User: The target is a response regulator of citrate/malate metabolism from Haloferacaceae, and the binder is a nanobody. Where do they meet?

Target: MERERDKHGQYSSQITLEDVLDVLSSADTPVLTAKHVADALDCSSESARQKLHQLHEEGRVGKMDVGARAVVWWPAE

Starting nanobody: QLQLVESGGGLVQAGGSMRLSCAASRNIILIPVGWHRQAPGKQRELVAKIIRDITDYADSVKGRFTISRDNTKNTVYLQMNSLKVEDTAVYYCAAESARERTTYWGQGTQVTVSS

This is the structural model for those sequences.
């Protein structure tokens, strides 16, 4: 689904927490990165990451650091 | 509530092997589980962690230790090979519940590696 551009040519970011959770829940792989979520929703990695962190603060997704810089996410129990 | 019970520790010669078990009181399929250790006078440190089939290891044990799990038994294992005296510590299992926003700890199992 293509998002509207405002009068300055920028996307209006309209992804929701439910959009992100749906991506995690329907994924073929057991865990995803923020980039995978962003690619699936056609949004920036920053936007996906913001929603993932909010879901985590709400206890709705898990996260785990892997190595120095990678983070994986999954739907919480 | 989630209860964790470690077992399998004991005395082993350097270069030997030992397998630790962490039995959980309920399903942990979607809960990351880690092994931590604490040597006398030192801070507790992460050794290995697992979520689903994703694992990660501290550099000091990589290639020697393997974390795994058996979902049918709600149990996580730590296979420790090529043990060194420096691996001597109390080993703790920890489970990080995102939904409950808490970390559950076991009581620990002593591993002693003699030279």
């Amino acid at each position: 689904m293509e998002r509207e551009r405002d009068k300055h040519g920028q996307y209006s970011s309209q992804i929701t927490l439910e959009d992100v959770l749906d991506v995690l829940s329907s994924a073929d792989t057991p865990v995803l990165t923020a980039k995978h979520v962003a690619d699936a929703l056609d949004c920036s990695s920053e936007s996906a990451r913001q929603k993932l962190h909010q879901l985590h603060e709400e206890g709705r997704v898990g996260k785990m650091d892997v190595g120095a810089r990678a983070v994986v996410w999954w739907p919480a129990e | 509530q989630l209860q964790l019970v470690e077992s399998g520790g004991g005395l082993v010669q350097a270069g030997g092997s030992m397998r630790l078990s962490c039995a959980a009181s309920r399903n942990i399929i979607l809960i990351p589980v880690g092994w931590h250790r604490q040597a006398p006078g030192k801070q507790r440190e992460l050794v290995a962690k697992i979520i689903r089939d994703i694992t990660d290891y501290a550099d000091s044990v990589k290639g020697r230790f393997t974390i795994s799990r058996d979902n049918t038994k709600n149990t996580v294992y730590l296979q420790m090979n090529s043990l060194k005296v420096e691996d001597t510590a109390v080993y703790y299992c920890a489970a990080e519940s995102a939904r409950e926003r808490t970390t559950y700890w076991g009581q620990g199992t002593q591993v002693t590696v003699s030279s």

Model: The site centres on the target's strand residues Met64, Val66 and Trp74, bordered by Pro30, Val31 and Glu77 in loops and Glu57 in a helix. All structures and binding outcomes here are computed, not measured. Numbering runs sequentially along each chain, without an antibody scheme.

User: The binder's CDR1 residue Leu30 touches target Trp74 and Glu77, and its backbone hydrogen-bonds to Trp74. Would Leu30 to Asn compromise the hold?

Model: Unlikely; the predicted hold stays about the same. Asn loses the packing but keeps the backbone bond, and binder Arg52 gains a hydrogen bond to target Pro30, perhaps compensating. The starting design remains the current lead.

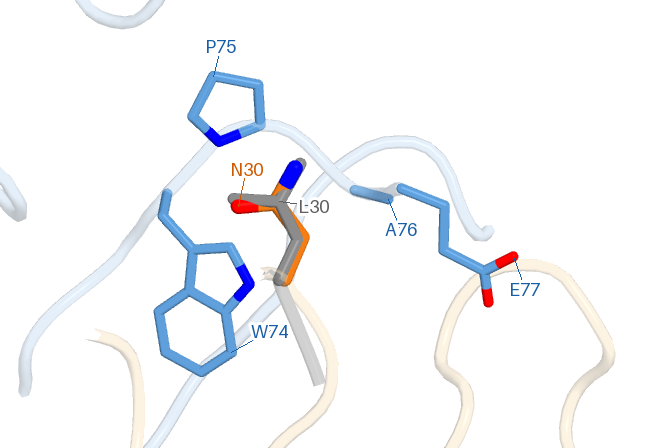
Leu30 to Asn near Trp74 and Glu77, with the old side chain gray, the new orange and target residues blue. Each close-up shows one of several predicted models, with close polar atoms joined by dashes; the text follows the consensus of the predictions, so the two can differ.

User: Val33 in CDR1 has no steady target contact. Would you keep Val33 to Met or drop it?

Model: Drop it; predicted binding suffers. No reliable pose emerges, so contacts cannot explain why.

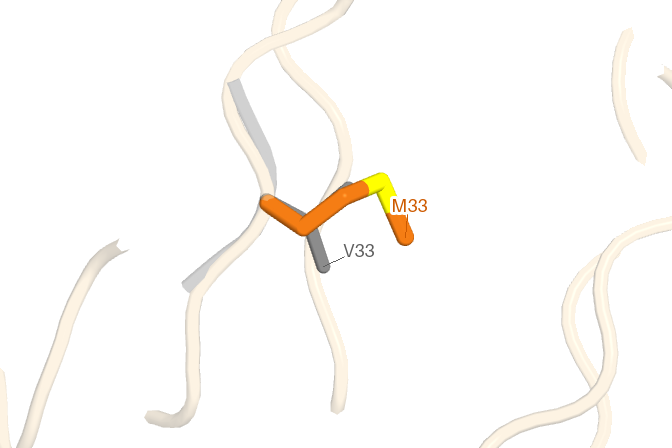
Val33 to Met, with no target residue close enough to draw.

User: Pro32 in CDR1 rests against target Trp74. Is Pro32 to Leu likely to be harmful?

Model: No, it is predicted to be beneficial. Leu touches both Trp74 and target Met64, probably covering this hydrophobic patch more fully. This design becomes the current lead.

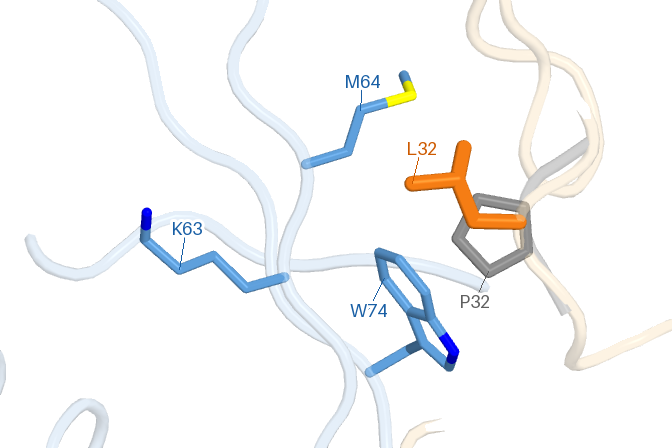
Pro32 to Leu beside target Met64 and Trp74.

User: Arg52 in CDR2 lies against target Pro30. Does Arg52 to Phe disrupt association?

Model: Yes, modelled association is severely disrupted. Without a dependable pose, the cause is unclear.

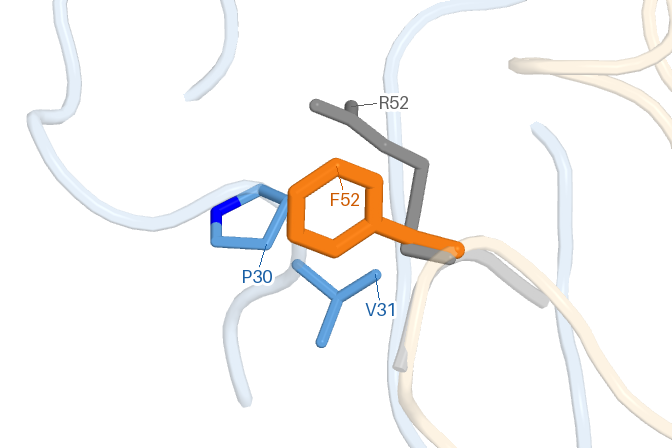
Arg52 to Phe, overlaid on the earlier pose, near target Pro30 and Val31.

User: Ile51 in CDR2 contacts target Val31, Met64 and Trp74. Would Ile51 to Met loosen the hold?

Model: Unlikely; the hold is predicted to tighten. Met keeps only Val31 and Trp74, and binder Arg26 loses a salt bridge to target Glu77, so the contacts leave the gain unexplained. The current lead now carries Leu32 and Met51.

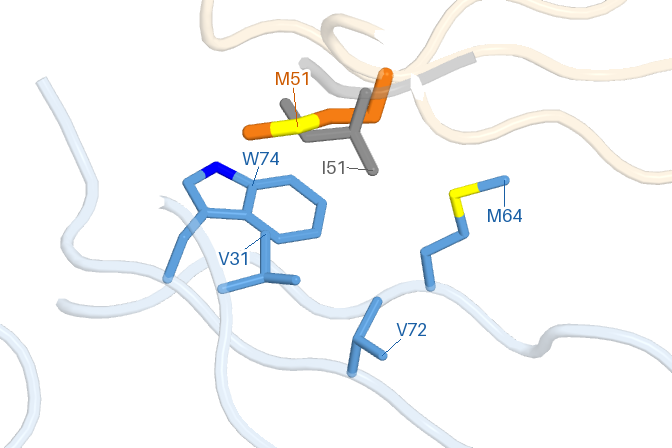
Ile51 to Met among target Val31, Met64 and Trp74.

User: Binder Arg52 still touches target Pro30. Would you keep Arg52 to Phe in this background?

Model: Drop it; computed binding suffers greatly. Phe reaches target Thr29, Pro30 and Val31, but the binder shifts, and its Leu30 and Lys49 lose their hydrogen bonds to target Trp74 and Asp65. The added packing apparently cannot replace them.

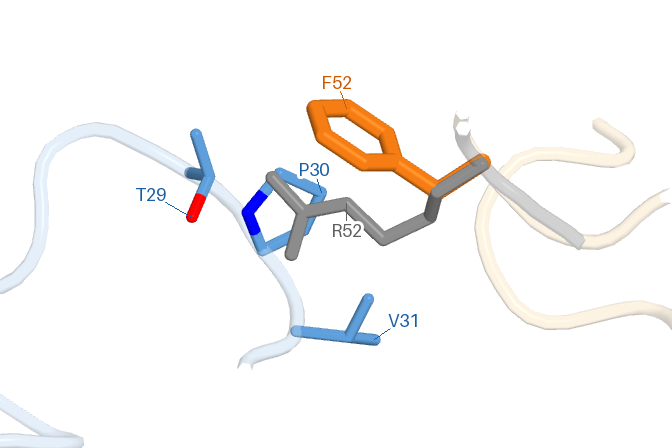
Arg52 to Phe near target Thr29, Pro30 and Val31, with the old binder overlaid on the new pose.

User: Lys49 in CDR2 lies along target Met64 and hydrogen-bonds to the backbone of Asp65. Is Lys49 to Tyr likely to hurt?

Model: Yes, it is predicted to be very harmful. Tyr contacts target Val31, Met64 and Val66 in a shifted pose lacking the bonds to Asp65 and Trp74. A ring probably cannot mimic lysine's flexible stem and terminal amine.

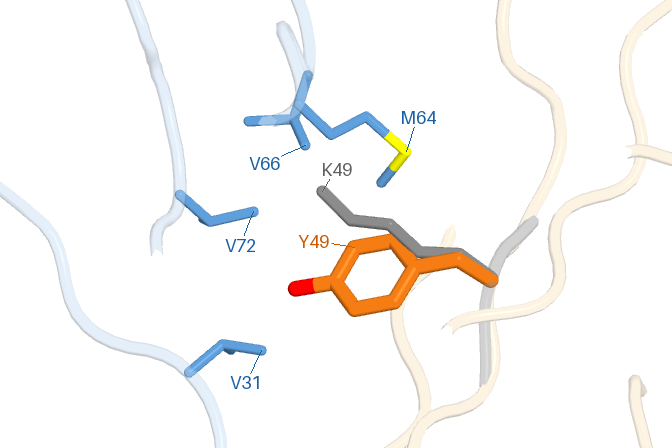
Lys49 to Tyr near target Val31, Met64 and Val66, with the old binder overlaid on the new pose.

User: Binder Ile29 in CDR1 has no steady contact, Leu32 touches target Met64 and Trp74, and Arg52 touches Pro30. Do Ile29 to Arg, Leu32 to Pro and Arg52 to Phe together disrupt association?

Model: Yes, predicted association weakens. Arg29 finds no partner, Phe52 adds target Val31, and Pro32 loses Met64, which binder Met51 picks up. Losing leucine may contribute, but the substitutions are not separated here.

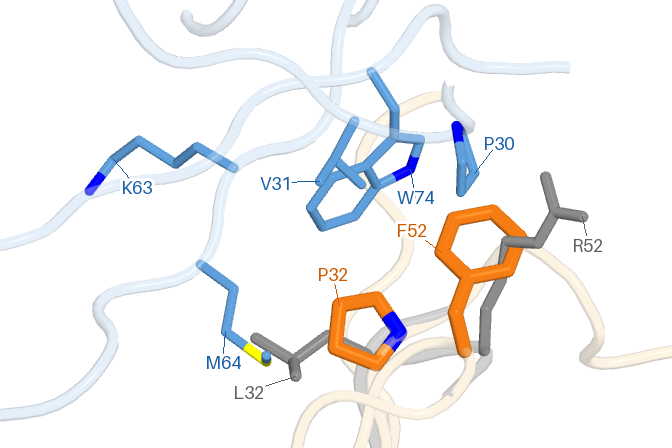
Leu32 to Pro and Arg52 to Phe near target Pro30, Val31, Met64 and Trp74.

User: Would Lys49 to Asn, replacing the binder's link to target Met64 and Asp65, compromise the hold?

Model: Yes, the expected hold is far weaker, with no trustworthy pose. Asn is polar but probably too short to reach the Asp65 backbone.

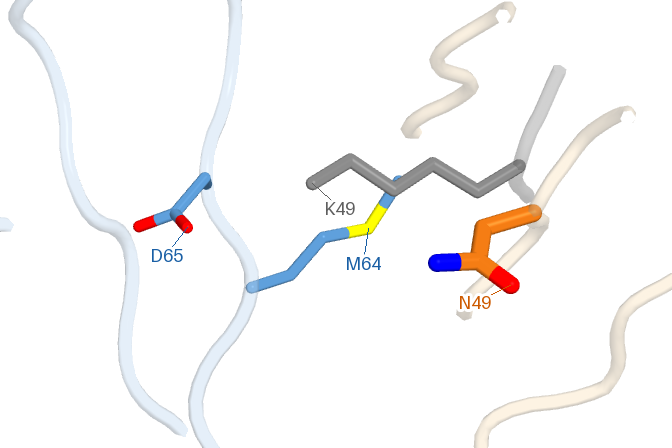
Lys49 to Asn beside target Met64 and Asp65.

User: Ala98 in CDR3 only grazes target Gly59, Val61, Gly62 and Ala76. Is Ala98 to Thr one to keep?

Model: Drop it; predicted binding falls sharply. Thr presses against those same residues, suggesting that its branched side chain crowds a tight space.

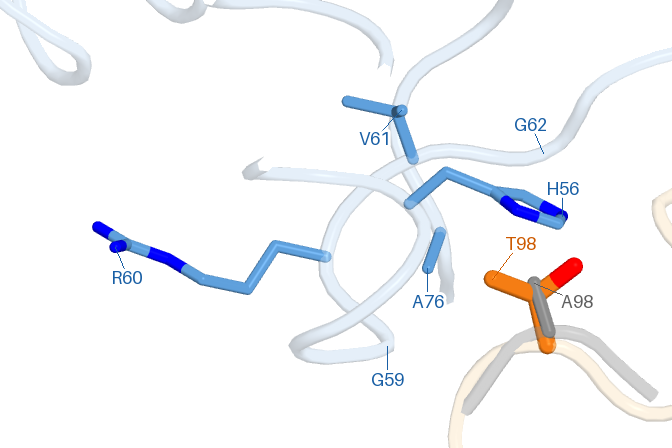
Ala98 to Thr near target Gly59, Val61, Gly62 and Ala76.

User: Binder Met51 sits against target Val31 and Trp74. Is Met51 to Trp likely to be harmful?

Model: Yes, the predicted harm is large. No convincing pose forms; the rigid indole may be too bulky for a space that accepts Ile or Met.

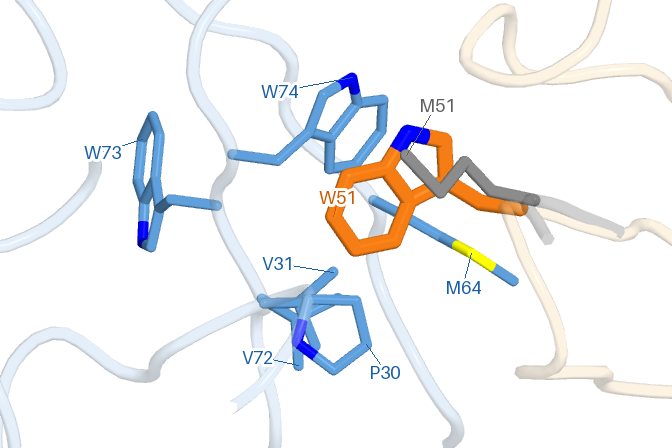
Met51 to Trp, overlaid on the earlier pose, near target Val31, Met64 and Trp74.

User: Does Ala98 to Arg, where the binder skims target Gly59, Val61, Gly62 and Ala76, disrupt association?

Model: Yes, modelled association is badly disrupted, and the binder has no reliable placement. As with Thr, lack of room is a plausible cause.

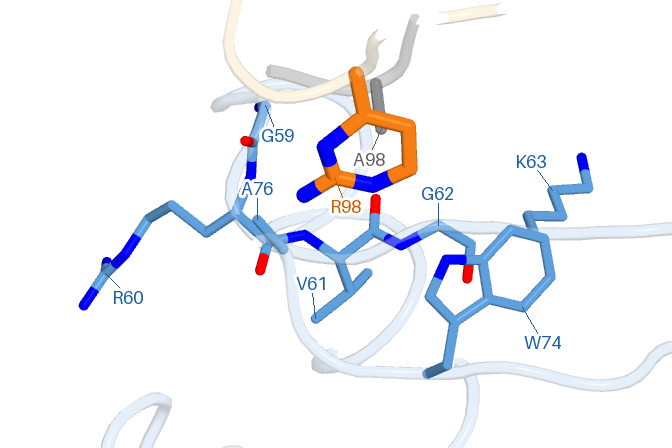
Ala98 to Arg near target Gly59, Val61, Gly62 and Ala76.

User: Binder Leu32 covers target Met64 and Trp74. Asp56 in CDR2 touches Val66 and hydrogen-bonds to Gly67's backbone, while Arg101 in CDR3 touches Gly59 and bonds to Glu57's backbone. Would Leu32 to Pro, Asp56 to Leu and Arg101 to His compromise the hold?

Model: Yes, the computed hold weakens. Pro32 loses Met64, Leu56 keeps only Val66, and binder Lys49 loses its Asp65 bond. His101 retains the Glu57 bond and touches target Glu58. Lost packing and hydrogen bonds may both matter, but no single substitution can be blamed.

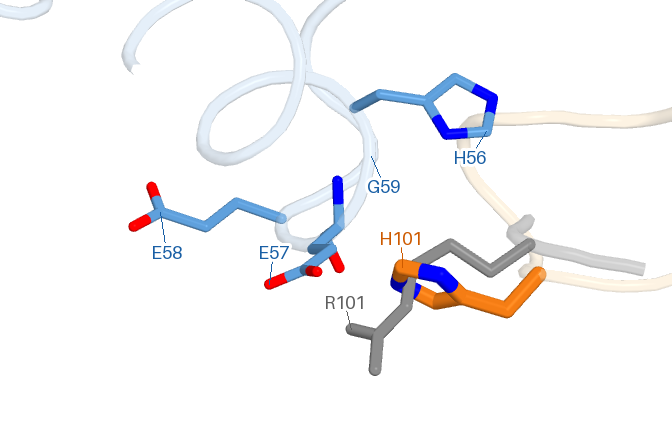
Arg101 to His beside target Glu57, Glu58 and Gly59.

User: Binder Leu30 bonds to target Trp74 and touches Glu77, Met51 contacts Val31 and Trp74, and Arg52 meets Pro30. Would you keep a design combining Leu30 to Asn, Met51 to Ile and Arg52 to Phe?

Model: Keep it; predicted binding improves, making it the current lead. Asn30 preserves leucine's contacts and adds a hydrogen bond to target Pro75's backbone. Ile51 touches Met64 and Trp74, Phe52 spans Pro30, Val31 and Trp74, and binder Ser97 gains a bond to Glu77.

Only Asn30 distinguishes this from the first Arg52 to Phe design. Though neutral alone in the starting design, it may steady a pose that suits the ring.

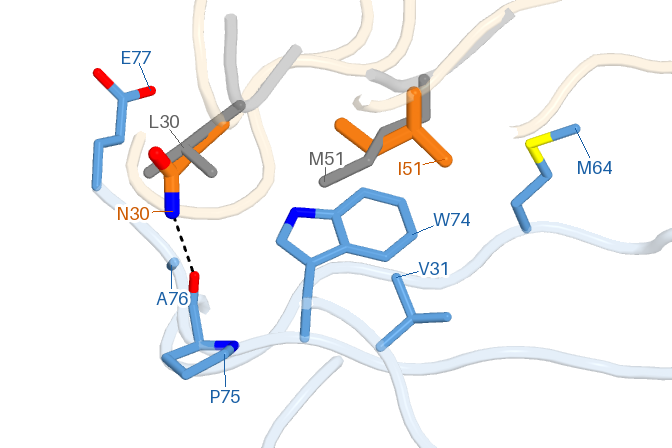
Leu30 to Asn and Met51 to Ile near target Met64, Trp74, Pro75 and Glu77.

User: Binder Ile29 still lacks a steady partner, Phe52 covers target Pro30, Val31 and Trp74, and Arg101 engages Glu57 and Gly59. Are Ile29 to Asp, Phe52 to Arg and Arg101 to Asn together likely to be harmful?

Model: Yes, predicted binding is far worse. Arg52 touches and bonds to Pro30 alone, Asp29 and Asn101 make no lasting contact, and binder Asn30 loses its Pro75 bond. These losses probably add up, though their shares are unknown.

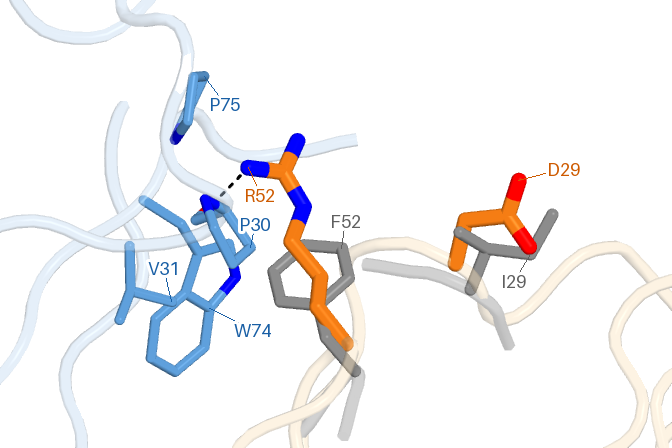
Phe52 to Arg and Ile29 to Asp with target Pro30, Val31, Trp74 and Pro75.

User: In the current lead, Lys49 still engages target Met64 and Asp65. Does Lys49 to Tyr disrupt association here?

Model: Yes, computed association suffers severely. No credible pose appears, again suggesting that lysine's reach and amine matter.

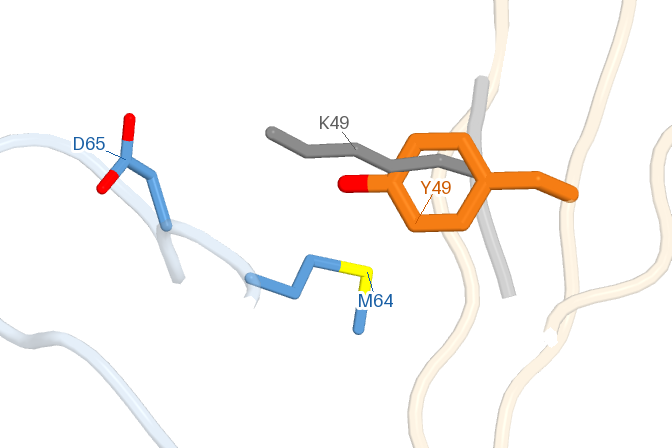
Lys49 to Tyr beside target Met64 and Asp65.

User: Which design is best overall?

Model: The one carrying Leu30 to Asn, Pro32 to Leu and Arg52 to Phe. It is predicted to bind far better than the start, with a confidently modelled interface.

Its sequence: QLQLVESGGGLVQAGGSMRLSCAASRNIINILVGWHRQAPGKQRELVAKIIFDITDYADSVKGRFTISRDNTKNTVYLQMNSLKVEDTAVYYCAAESARERTTYWGQGTQVTVSS

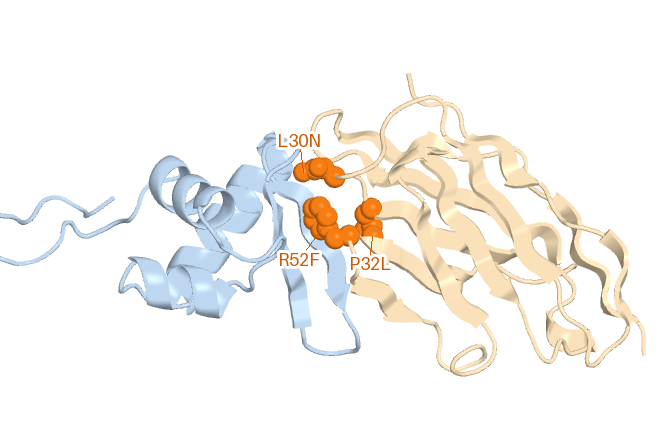
The final complex, with the target pale blue, the binder pale orange and side chains differing from the start as orange spheres.

User: What does this target want from a binder?

Model: The predictions favor hydrophobic cover over target Pro30, Val31, Met64 and Trp74: Leu at binder position 32, Ile or Met at 51, and Phe at 52, which succeeds only alongside Asn30 and Ile51. Around that patch, they favor polar side chains that reach the target's backbone, with Asn30 bonding to Pro75 and Lys49 to Asp65. Binder Asp56 and Arg101 bond similarly, though their value is never isolated.

They disfavor replacing the binder's Lys49, enlarging Ala98, or placing Trp at 51 or Met at 33. Extra packing appears a poor trade when it shifts the pose and breaks hydrogen bonds.